# Side chains at the interface of a minibinder and an SCP2 domain

The target was an SCP2 domain-containing protein from Bacillaceae: MIEAVKTFLVKIKEQGHVLPLIHQADVQINLRCEEQTIQLMIKNGTIMSLQNSEAQPTKYEITGTPAAMKKLLEGTEWLRVLEQQRQLKVTAPLRTTLLLESLFFLTKAQNHPLAKII

The starting design was a minibinder of 64 residues: MSSKEKRRARLAKRLIELLIQLIDVLKNYPFTDEEVGKLSDEEKQSKLRRHRSIIEQLQDVVSQ

The two are predicted to dock like this:
């Protein structure tokens, strides 16, 4: 999960089309996979990951399998589809869920289907 | 200005318009469980479809 989060953070910072969403957002949510927990924070126009003592208290979380979390962070599937299939459980307000779905899905533009023709 | 530059300018304008629409949708969505509970199922699905449609259009623009 840590590697997928780091990759997502690198990609999203390179994509100017999602930066306005980050500037409008104030989000703290825990990504929980097996025994690993990483907090995503969007605040003051920045997006970062936080661990352990840096993480701030929140009851909002996304919990799931490593495979589902990878799909989410790579933007290969809609957050709500993964939740409907019960591969993820989301405990967050609807606005926060839709904002995160927007960010994860739009960051995936580089996962174009044409790459599979090789 | 070349036709490629004109097309990119048009796409950039479209991108900004779609981002404004997305931010508006996200700001106007119900924030609390109580607020969500006041929506009918049809109203909720309509809002979810609009959000998905805007995202798909954004991805289409950035893929060009």
């Amino acid at each position: 999960m840590i590697e997928a989060v780091k990759t997502f953070l690198v990609k999203i910072k390179e994509q100017g089309h999602v930066l306005p969403l980050i500037h409008q957002a104030d989000v703290q949510i825990n990504l929980r996979c097996e025994e690993q927990t990483i907090q995503l924070m969007i605040k003051n126009g920045t997006i970062m990951s936080l661990q352990n003592s840096e993480a701030q208290p929140t009851k909002y979380e996304i919990t799931g399998t490593p495979a589902a979390m990878k799909k989410l962070l790579e933007g290969t599937e809609w957050l709500r589809v993964l939740e409907q299939q019960r591969q993820l459980k989301v405990t967050a307000p609807l606005r926060t869920t839709l904002l995160l779905e927007s960010l994860f899905f739009l960051t995936k533009a580089q996962n174009h289907p044409l790459a599979k023709i090789i | 200005m070349s036709s490629k530059e004109k097309r990119r300018a048009r796409l950039a304008k479209r991108l900004i318009e779609l981002l404004i629409q997305l931010i508006d949708v996200l700001k106007n969505y119900p924030f609390t469980d109580e607020e969500v509970g006041k929506l009918s199922d049809e109203e909720k699905q309509s809002k979810l479809r609009r959000h998905r449609s805007i995202i798909e259009q954004l991805q289409d623009v950035v893929s060009q």

The site was mostly helical. The target offered hydrophobic surface at Leu21, Trp78, Leu94, Leu98, Leu99, Phe105 and Leu106, interspersed with polar and charged residues such as His17, Gln24, Arg80, Arg95, Glu101 and Ser102. The binder's first helix lay along the target's His17 to Gln24, the loop and second helix that followed sat near the target's Leu94 and Arg95, and the third helix crossed the target's Trp78 and Leu106.

All structures and outcomes here were computed predictions, not laboratory measurements. Each variant was made from, and compared with, the best design up to that point, called the reference.

## The third helix and the loop

The E56A+L58I variant was predicted to leave the binder less able to bind the target. In the starting design, the binder's Glu56 rested against the target's Trp78, and its Leu58 against the target's Leu106. Alanine removed most of one third-helix side chain, while isoleucine moved the branch point of the other. The variant could not be placed reliably on the target, so there were no new contacts to show which edit mattered.

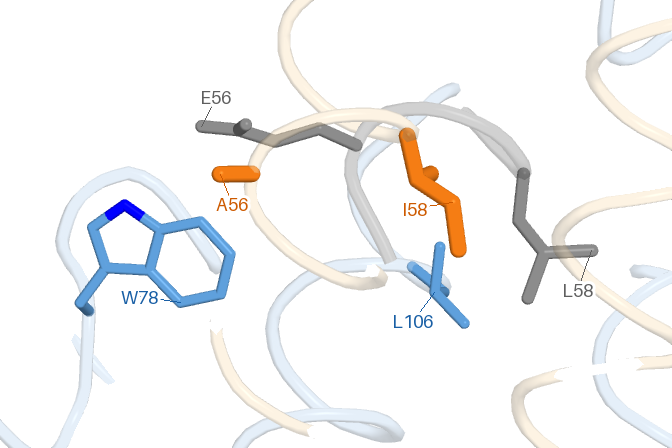
E56A+L58I beside the target's Trp78 and Leu106, with old side chains in gray, new ones in orange and target residues in blue. Throughout, dashed lines are the polar contacts of just the one model drawn; some don't hold up in repeat predictions, and the text doesn't count them.

Following Y29F, the target was expected to be bound far better than by the reference. The binder's Tyr29, in the loop after the first helix, had lain against the target's Leu94 and Leu98 while its backbone hydrogen-bonded to the target's Arg95. Phenylalanine kept all of this and also packed against Arg95, although the binder's Val36 lost touch with Leu94. The two rings differ only by a hydroxyl, which is costly to bury without a partner, so the plain ring probably suited this greasy patch better. This variant became the reference.

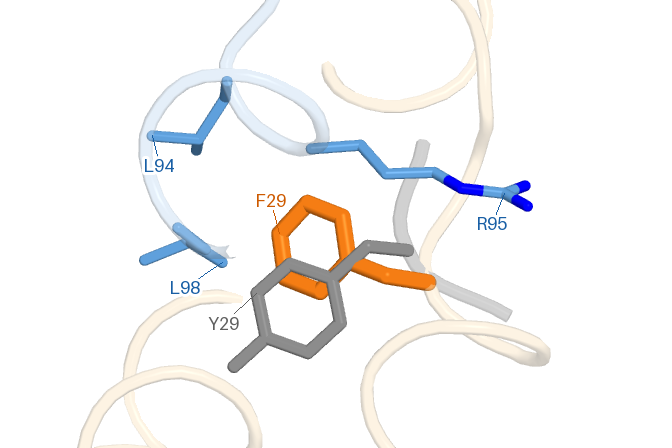
Y29F with the target's Leu94, Arg95 and Leu98.

In the F29Y+K44Q variant, modelled binding was far weaker than in the reference. The first edit put the hydroxyl back, and the second took the charge from the binder's Lys44, a third-helix residue that had only grazed the target's Leu94. No dependable bound structure emerged. Undoing the previous gain could have accounted for much of the loss, and the share due to Gln44 remained unclear.

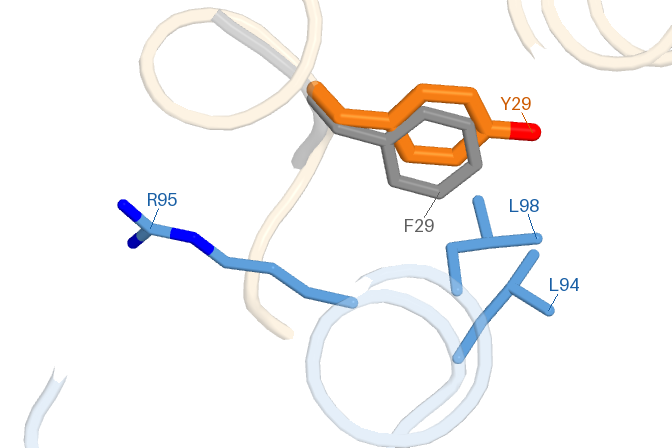
The F29Y edit of the pair, near the target's Leu94, Arg95 and Leu98.

## Along the helices

When I55V+L58I was introduced into the binder, predicted binding improved. In the third helix, the binder's Ile55 had touched the target's Trp78, Ser102, Phe105 and Leu106. The smaller valine kept all but Phe105, which the binder's Gln59 now contacted. The binder's Ile58 met Leu106 as leucine had, while its Leu11 lost contact with the target's Leu114.

The pair may have let the helix settle more comfortably, but neither edit was tested alone. Because L58I also featured in the first variant, suspicion for that earlier loss leaned toward E56A, though the backgrounds differed. I55V and L58I joined Y29F in the new reference.

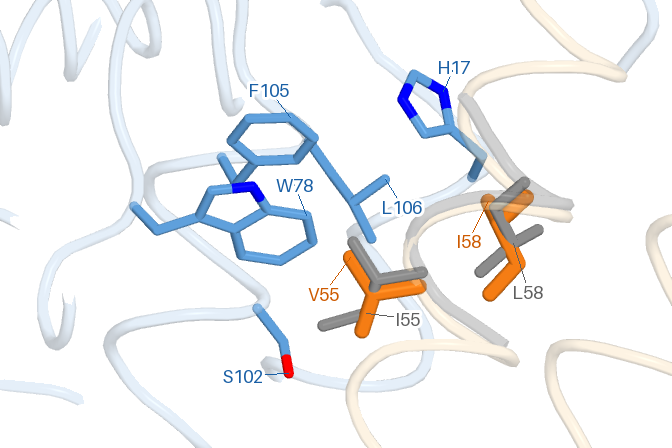
I55V+L58I among the target's His17, Trp78, Ser102, Phe105 and Leu106.

Introduced into the first helix, I23L gave a computed affinity that was essentially conserved. The binder's Ile23 had leaned on the target's Pro20 and Gln24, and leucine did the same while also reaching the target's Leu21. This spot apparently accepted either shape of hydrophobic side chain, and the added contact brought no clear benefit. The reference kept Ile23.

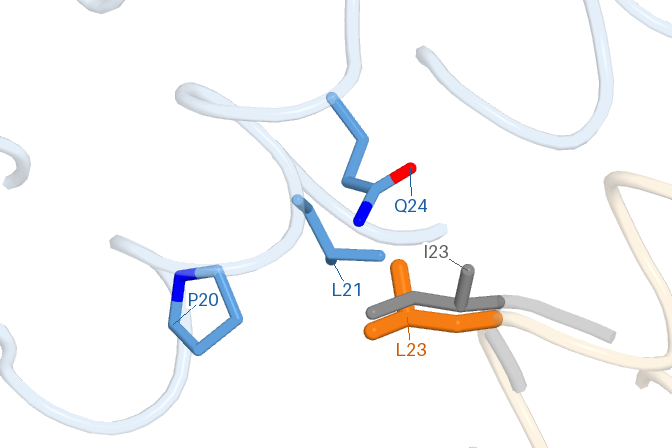
I23L beside the target's Pro20, Leu21 and Gln24.

The L48P variant was predicted to leave the binder far less able to bind. From the third helix, the binder's Leu48 had packed against the target's Arg80 and Leu98, whereas proline only brushed Arg80. Proline also lacks the backbone amide hydrogen that a helix uses for its own hydrogen bonds, so strain in the helix may have compounded the lost packing.

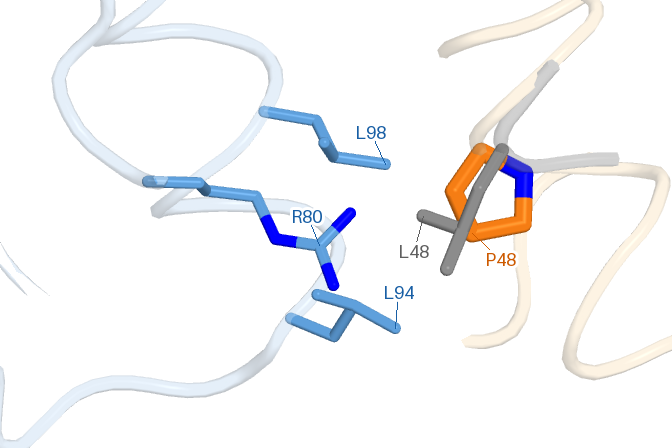
L48P with the target's Arg80, Leu94 and Leu98.

Following D33S, the target was expected to be bound less well than by the reference. The binder's Asp33, in the second helix, had made only glancing contact with the target's Pro93 and Leu94, and serine made no lasting contact at all. Such a faint interaction hardly explained the loss. Aspartate's charge or greater reach may have helped to position this end of the helix.

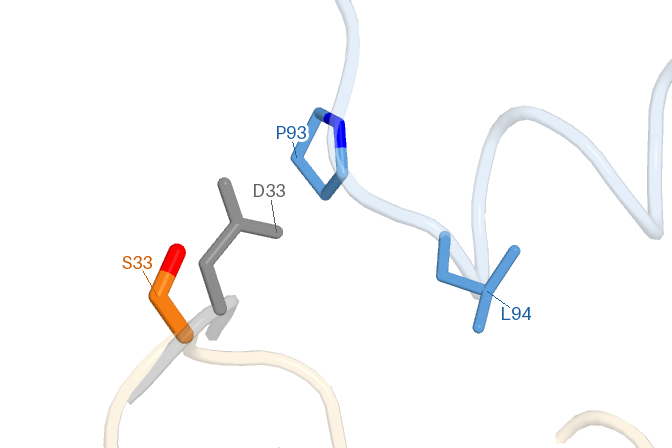
D33S near the target's Pro93 and Leu94.

In the V62L variant, modelled binding was about as strong as in the reference. Near the end of the binder's third helix, both valine and leucine lay against the target's His17, and Leu62 added a hydrogen bond from its backbone to the target's His112. Elsewhere the binder's Lys27 gained contact with the target's Gln24, but its Leu15 and Gln59 parted from the target's His17 and Lys108, respectively. Gains and losses plausibly cancelled, and Val62 stayed.

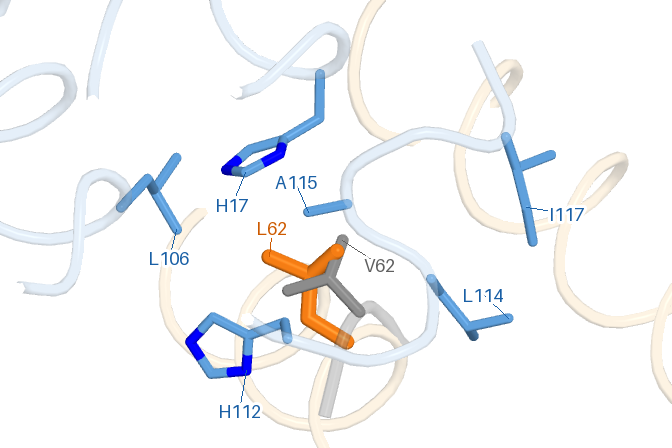
V62L among the target's His17, Leu106, His112 and Leu114.

## Around the target's Leu94, Arg95 and Leu98

When P30Y+L48V was introduced, predicted binding weakened greatly. The binder's Pro30, in the loop, had just skimmed the target's Arg95, and tyrosine found no stable partner. The binder's Val48 touched the target's Leu94 instead of Arg80 and Leu98. Among other shifts, the backbone of the binder's Phe29 lost its hydrogen bond to Arg95, and its Ile23 left the target's Pro20. Valine may have been too short for leucine's role, or the loop may have loosened without proline; this variant could not separate the two.

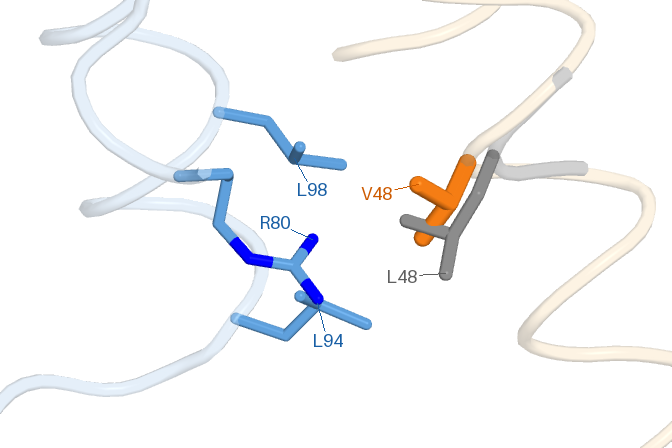
The L48V edit of the pair, with the target's Arg80, Leu94 and Leu98.

Placed in the loop, F29W gave a computed affinity that was severely compromised. The binder's Trp29 still covered the target's Leu94, Arg95 and Leu98, but its backbone no longer hydrogen-bonded to Arg95. The larger ring probably fitted only by displacing the loop, so extra hydrophobic surface came at the expense of backbone geometry.

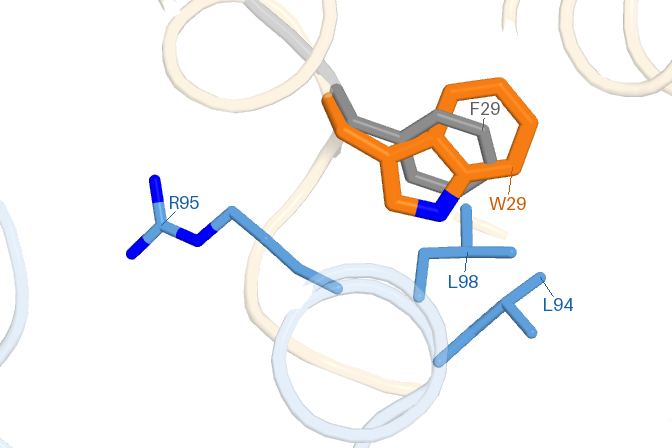
F29W against the target's Leu94, Arg95 and Leu98.

The F29Y variant, this time with no accompanying edit, was predicted to leave the binder less able to bind. The binder's Tyr29 held on to the backbone hydrogen bond with the target's Arg95 but lost phenylalanine's packing against Leu94, Arg95 and Leu98. Tyrosine had managed some of that packing in the starting design, so it was not simply excluded. In both settings, however, it ranked below phenylalanine, consistent with a penalty for bringing a hydroxyl to this patch.

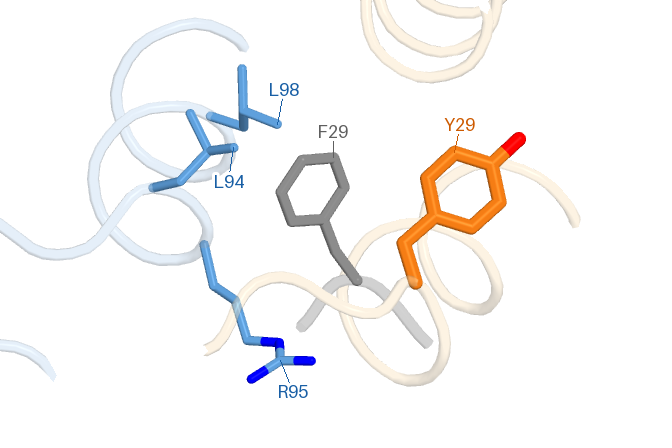
F29Y beside the target's Leu94, Arg95 and Leu98.

Following L26I, the target was expected to be bound more weakly than by the reference. Late in the first helix, the binder's Leu26 had spanned the target's Leu98 and Leu99, while isoleucine reached only Leu99. The two side chains have the same atoms, but isoleucine branches closer to the backbone. That difference in shape seemed to matter here more than it had at binder position 23.

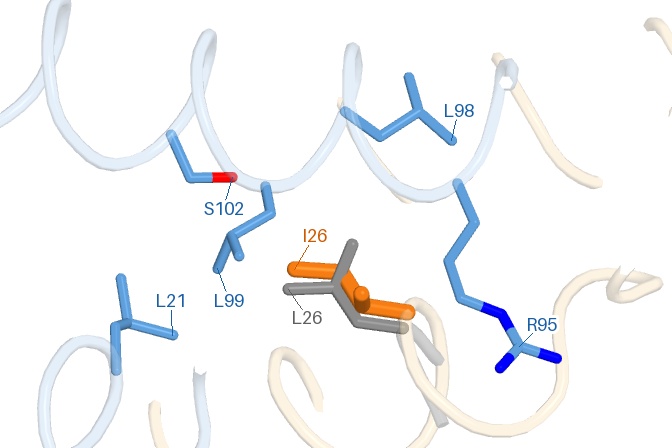
L26I with the target's Leu21, Arg95, Leu98, Leu99 and Ser102.

## Around the target's Trp78 and Glu101

When R52L was introduced into the third helix, predicted binding fell sharply. The binder's Arg52 had both lain against the target's Trp78 and formed a salt bridge with the target's Glu101. Leucine kept the Trp78 contact and touched the target's Arg80, while the binder's Leu48 traded its packing against Arg80 for a backbone hydrogen bond to it and contact with the target's Leu94. An uncharged side chain could not replace the salt bridge, which was the likeliest cause of the drop.

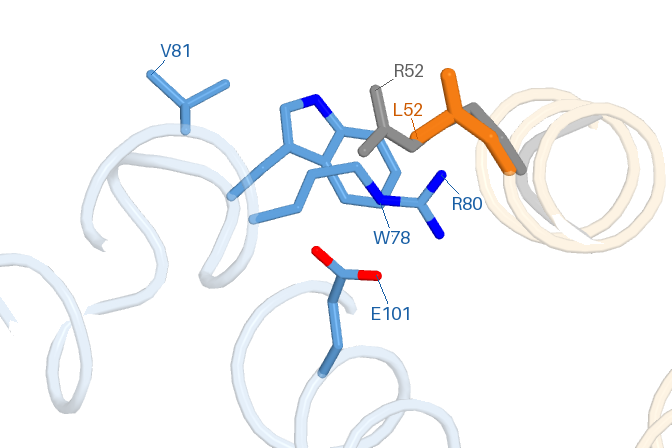
R52L among the target's Trp78, Arg80, Val81 and Glu101.

In the R52F+V62Q variant, the modelled association was far weaker than in the reference. The binder's Phe52 abandoned the target's Trp78 and Glu101 for Arg80 and Leu98. In place of valine's packing against the target's His17, the binder's Gln62 hydrogen-bonded to that residue and to the backbone of the target's Leu106, and also engaged the target's His112.

Farther away, the target's Arg95 lost its hydrogen bonds to the backbone of the binder's Lys27 and Phe29, bonding to that of Leu26 instead. The missing salt bridge echoed R52L, although Gln62 could not be cleared of blame. New hydrogen bonds evidently did not guarantee a better design.

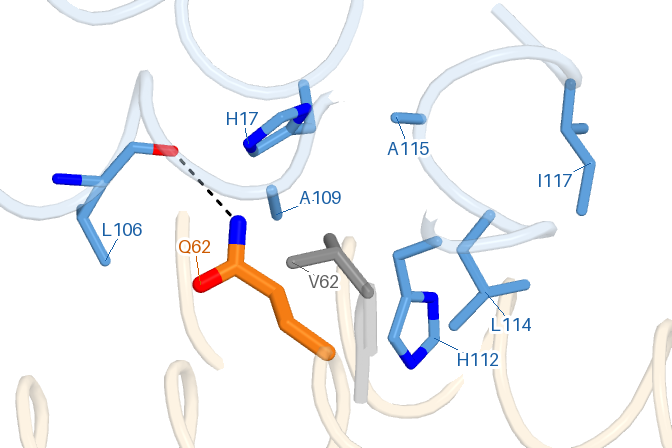
The V62Q edit of the pair, near the target's His17, Leu106, Ala109 and His112.

## The loop and its neighbouring helices

Introduced into the loop, P30W gave a computed affinity that was greatly reduced. Where the binder's Pro30 had hardly met the target's Arg95, tryptophan spread over Leu94, Arg95 and Leu98. Yet the binder's Lys27 and Phe29 lost their backbone hydrogen bonds to Arg95, and its Phe31 stopped packing there. Proline restricts the backbone, and its value probably lay in shaping the loop so that its neighbours could engage the target.

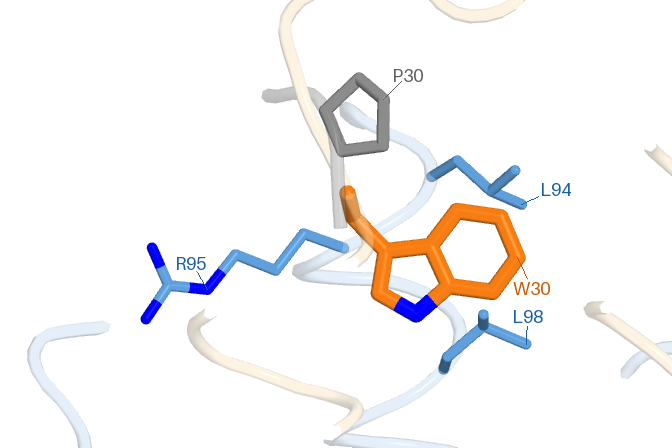
P30W with the target's Leu94, Arg95 and Leu98.

The F29D variant was predicted to leave the binder much less able to bind. The binder's Asp29 made no persistent contact, even with the target's positively charged Arg95 close by, so both the ring's packing and the backbone hydrogen bond were gone. The binder's Phe31 moved onto the target's Leu94 and Leu98 without making up the difference. A small, charged side chain appeared to be a poor match for these leucines.

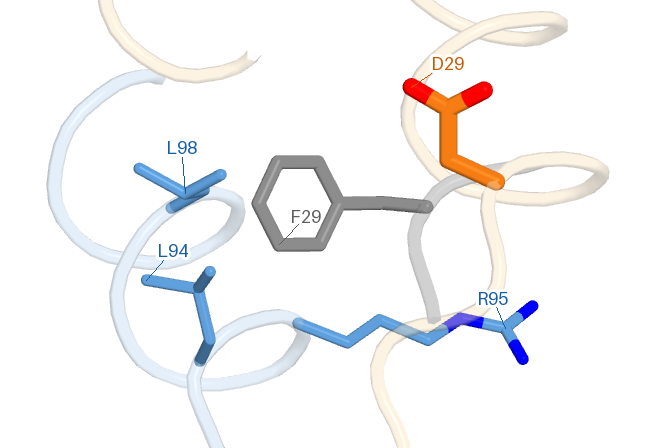
F29D near the target's Leu94, Arg95 and Leu98.

Following I23L+S63T, the target was expected to be bound about as well as by the reference. The binder's Leu23 again added the target's Leu21 to its contacts with Pro20 and Gln24. At the tip of the third helix, the binder's Thr63 touched the target's His112, where serine had had no regular partner. That peripheral contact seemed to count for little, and neither edit was kept.

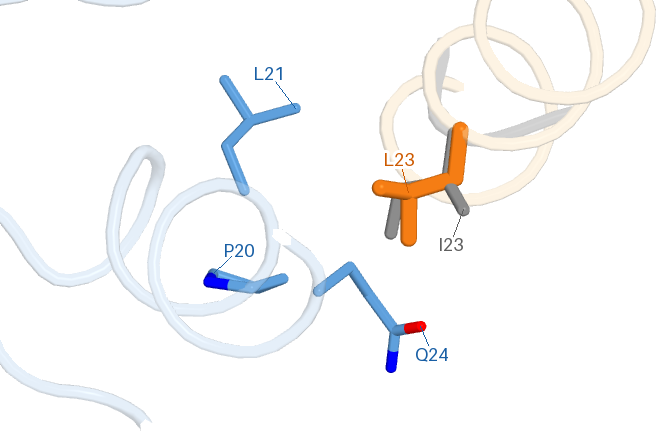
The I23L edit of the pair, beside the target's Pro20, Leu21 and Gln24.

In the K44R variant, modelled binding was roughly as strong as in the reference. The binder's Lys44 had only grazed the target's Leu94, and arginine made no sustained contact. Exchanging one long, positive side chain for another at the rim of the interface presumably altered little, and Lys44 was retained.

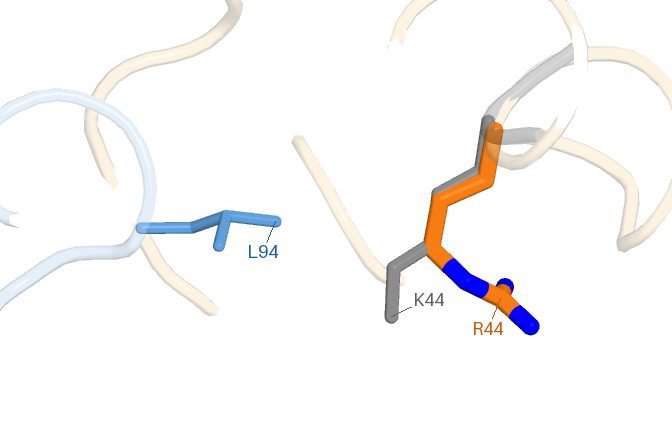
K44R near the target's Leu94.

When F31P was introduced into the loop, predicted binding improved. The binder's Phe31 had packed against the target's Pro93 and Arg95, which proline touched only lightly. Meanwhile the binder's Asp33 gained a hydrogen bond to the backbone of the target's Leu94. Proline may have stiffened the loop in a shape that presented Asp33 to the target, outweighing the lost packing. This variant became the reference.

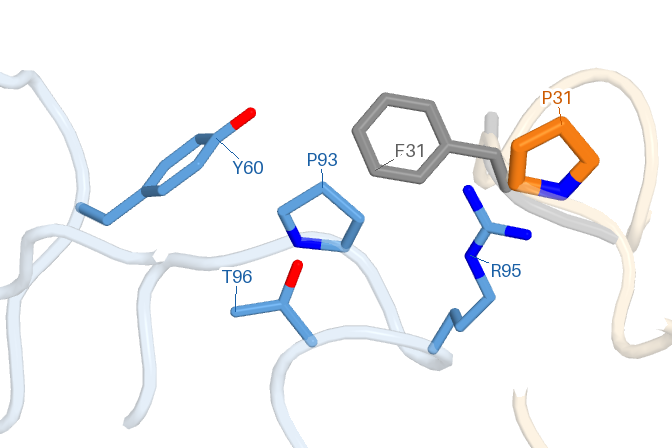
F31P with the target's Tyr60, Pro93, Arg95 and Thr96.

## The whole interface

The best design overall carried Y29F+F31P+I55V+L58I and was predicted to bind far better than the starting design, with a confidently modelled interface.

Its sequence was: MSSKEKRRARLAKRLIELLIQLIDVLKNFPPTDEEVGKLSDEEKQSKLRRHRSIVEQIQDVVSQ

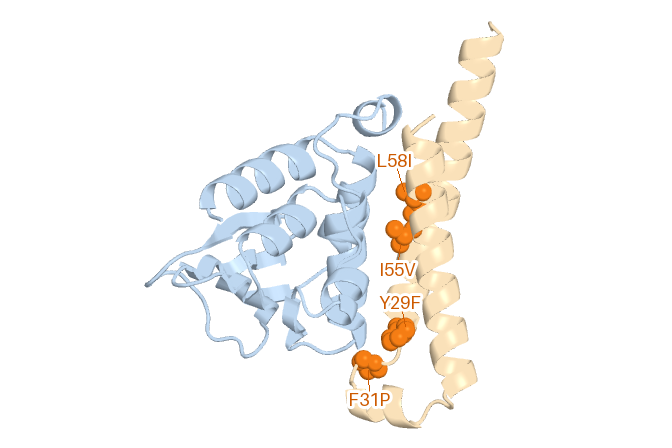
The final complex, with the target in pale blue, the binder in pale orange and the side chains that differ from the start as orange spheres.

The predictions favored a binder loop closely fitted to the target's Leu94, Arg95 and Leu98. Binder position 29 did best with phenylalanine, ahead of the more polar tyrosine, the bulkier tryptophan and the charged aspartate. Proline was preferred at binder positions 30 and 31, and aspartate at 33, probably because this arrangement supported hydrogen bonds to the target's Arg95 and the backbone of its Leu94.

On the binder's helices, the predictions favored leucine at 26 and 48, both reaching the target's Leu98, and arginine at 52, lying on the target's Trp78 and pairing with its Glu101. The binder's Val55 and Ile58 were favored as a pair over the target's Leu106, and keeping its Glu56 seemed prudent. The binder's His51 hydrogen-bonded to the target's Ser102 and the backbone of Leu98, but was never varied. Binder positions 23, 44, 62 and 63 tolerated conservative swaps. The edits to avoid were proline at 48, a hydrophobic replacement for the charge at 52, and bulky loop residues that gained surface at the cost of backbone hydrogen bonds to the target's Arg95.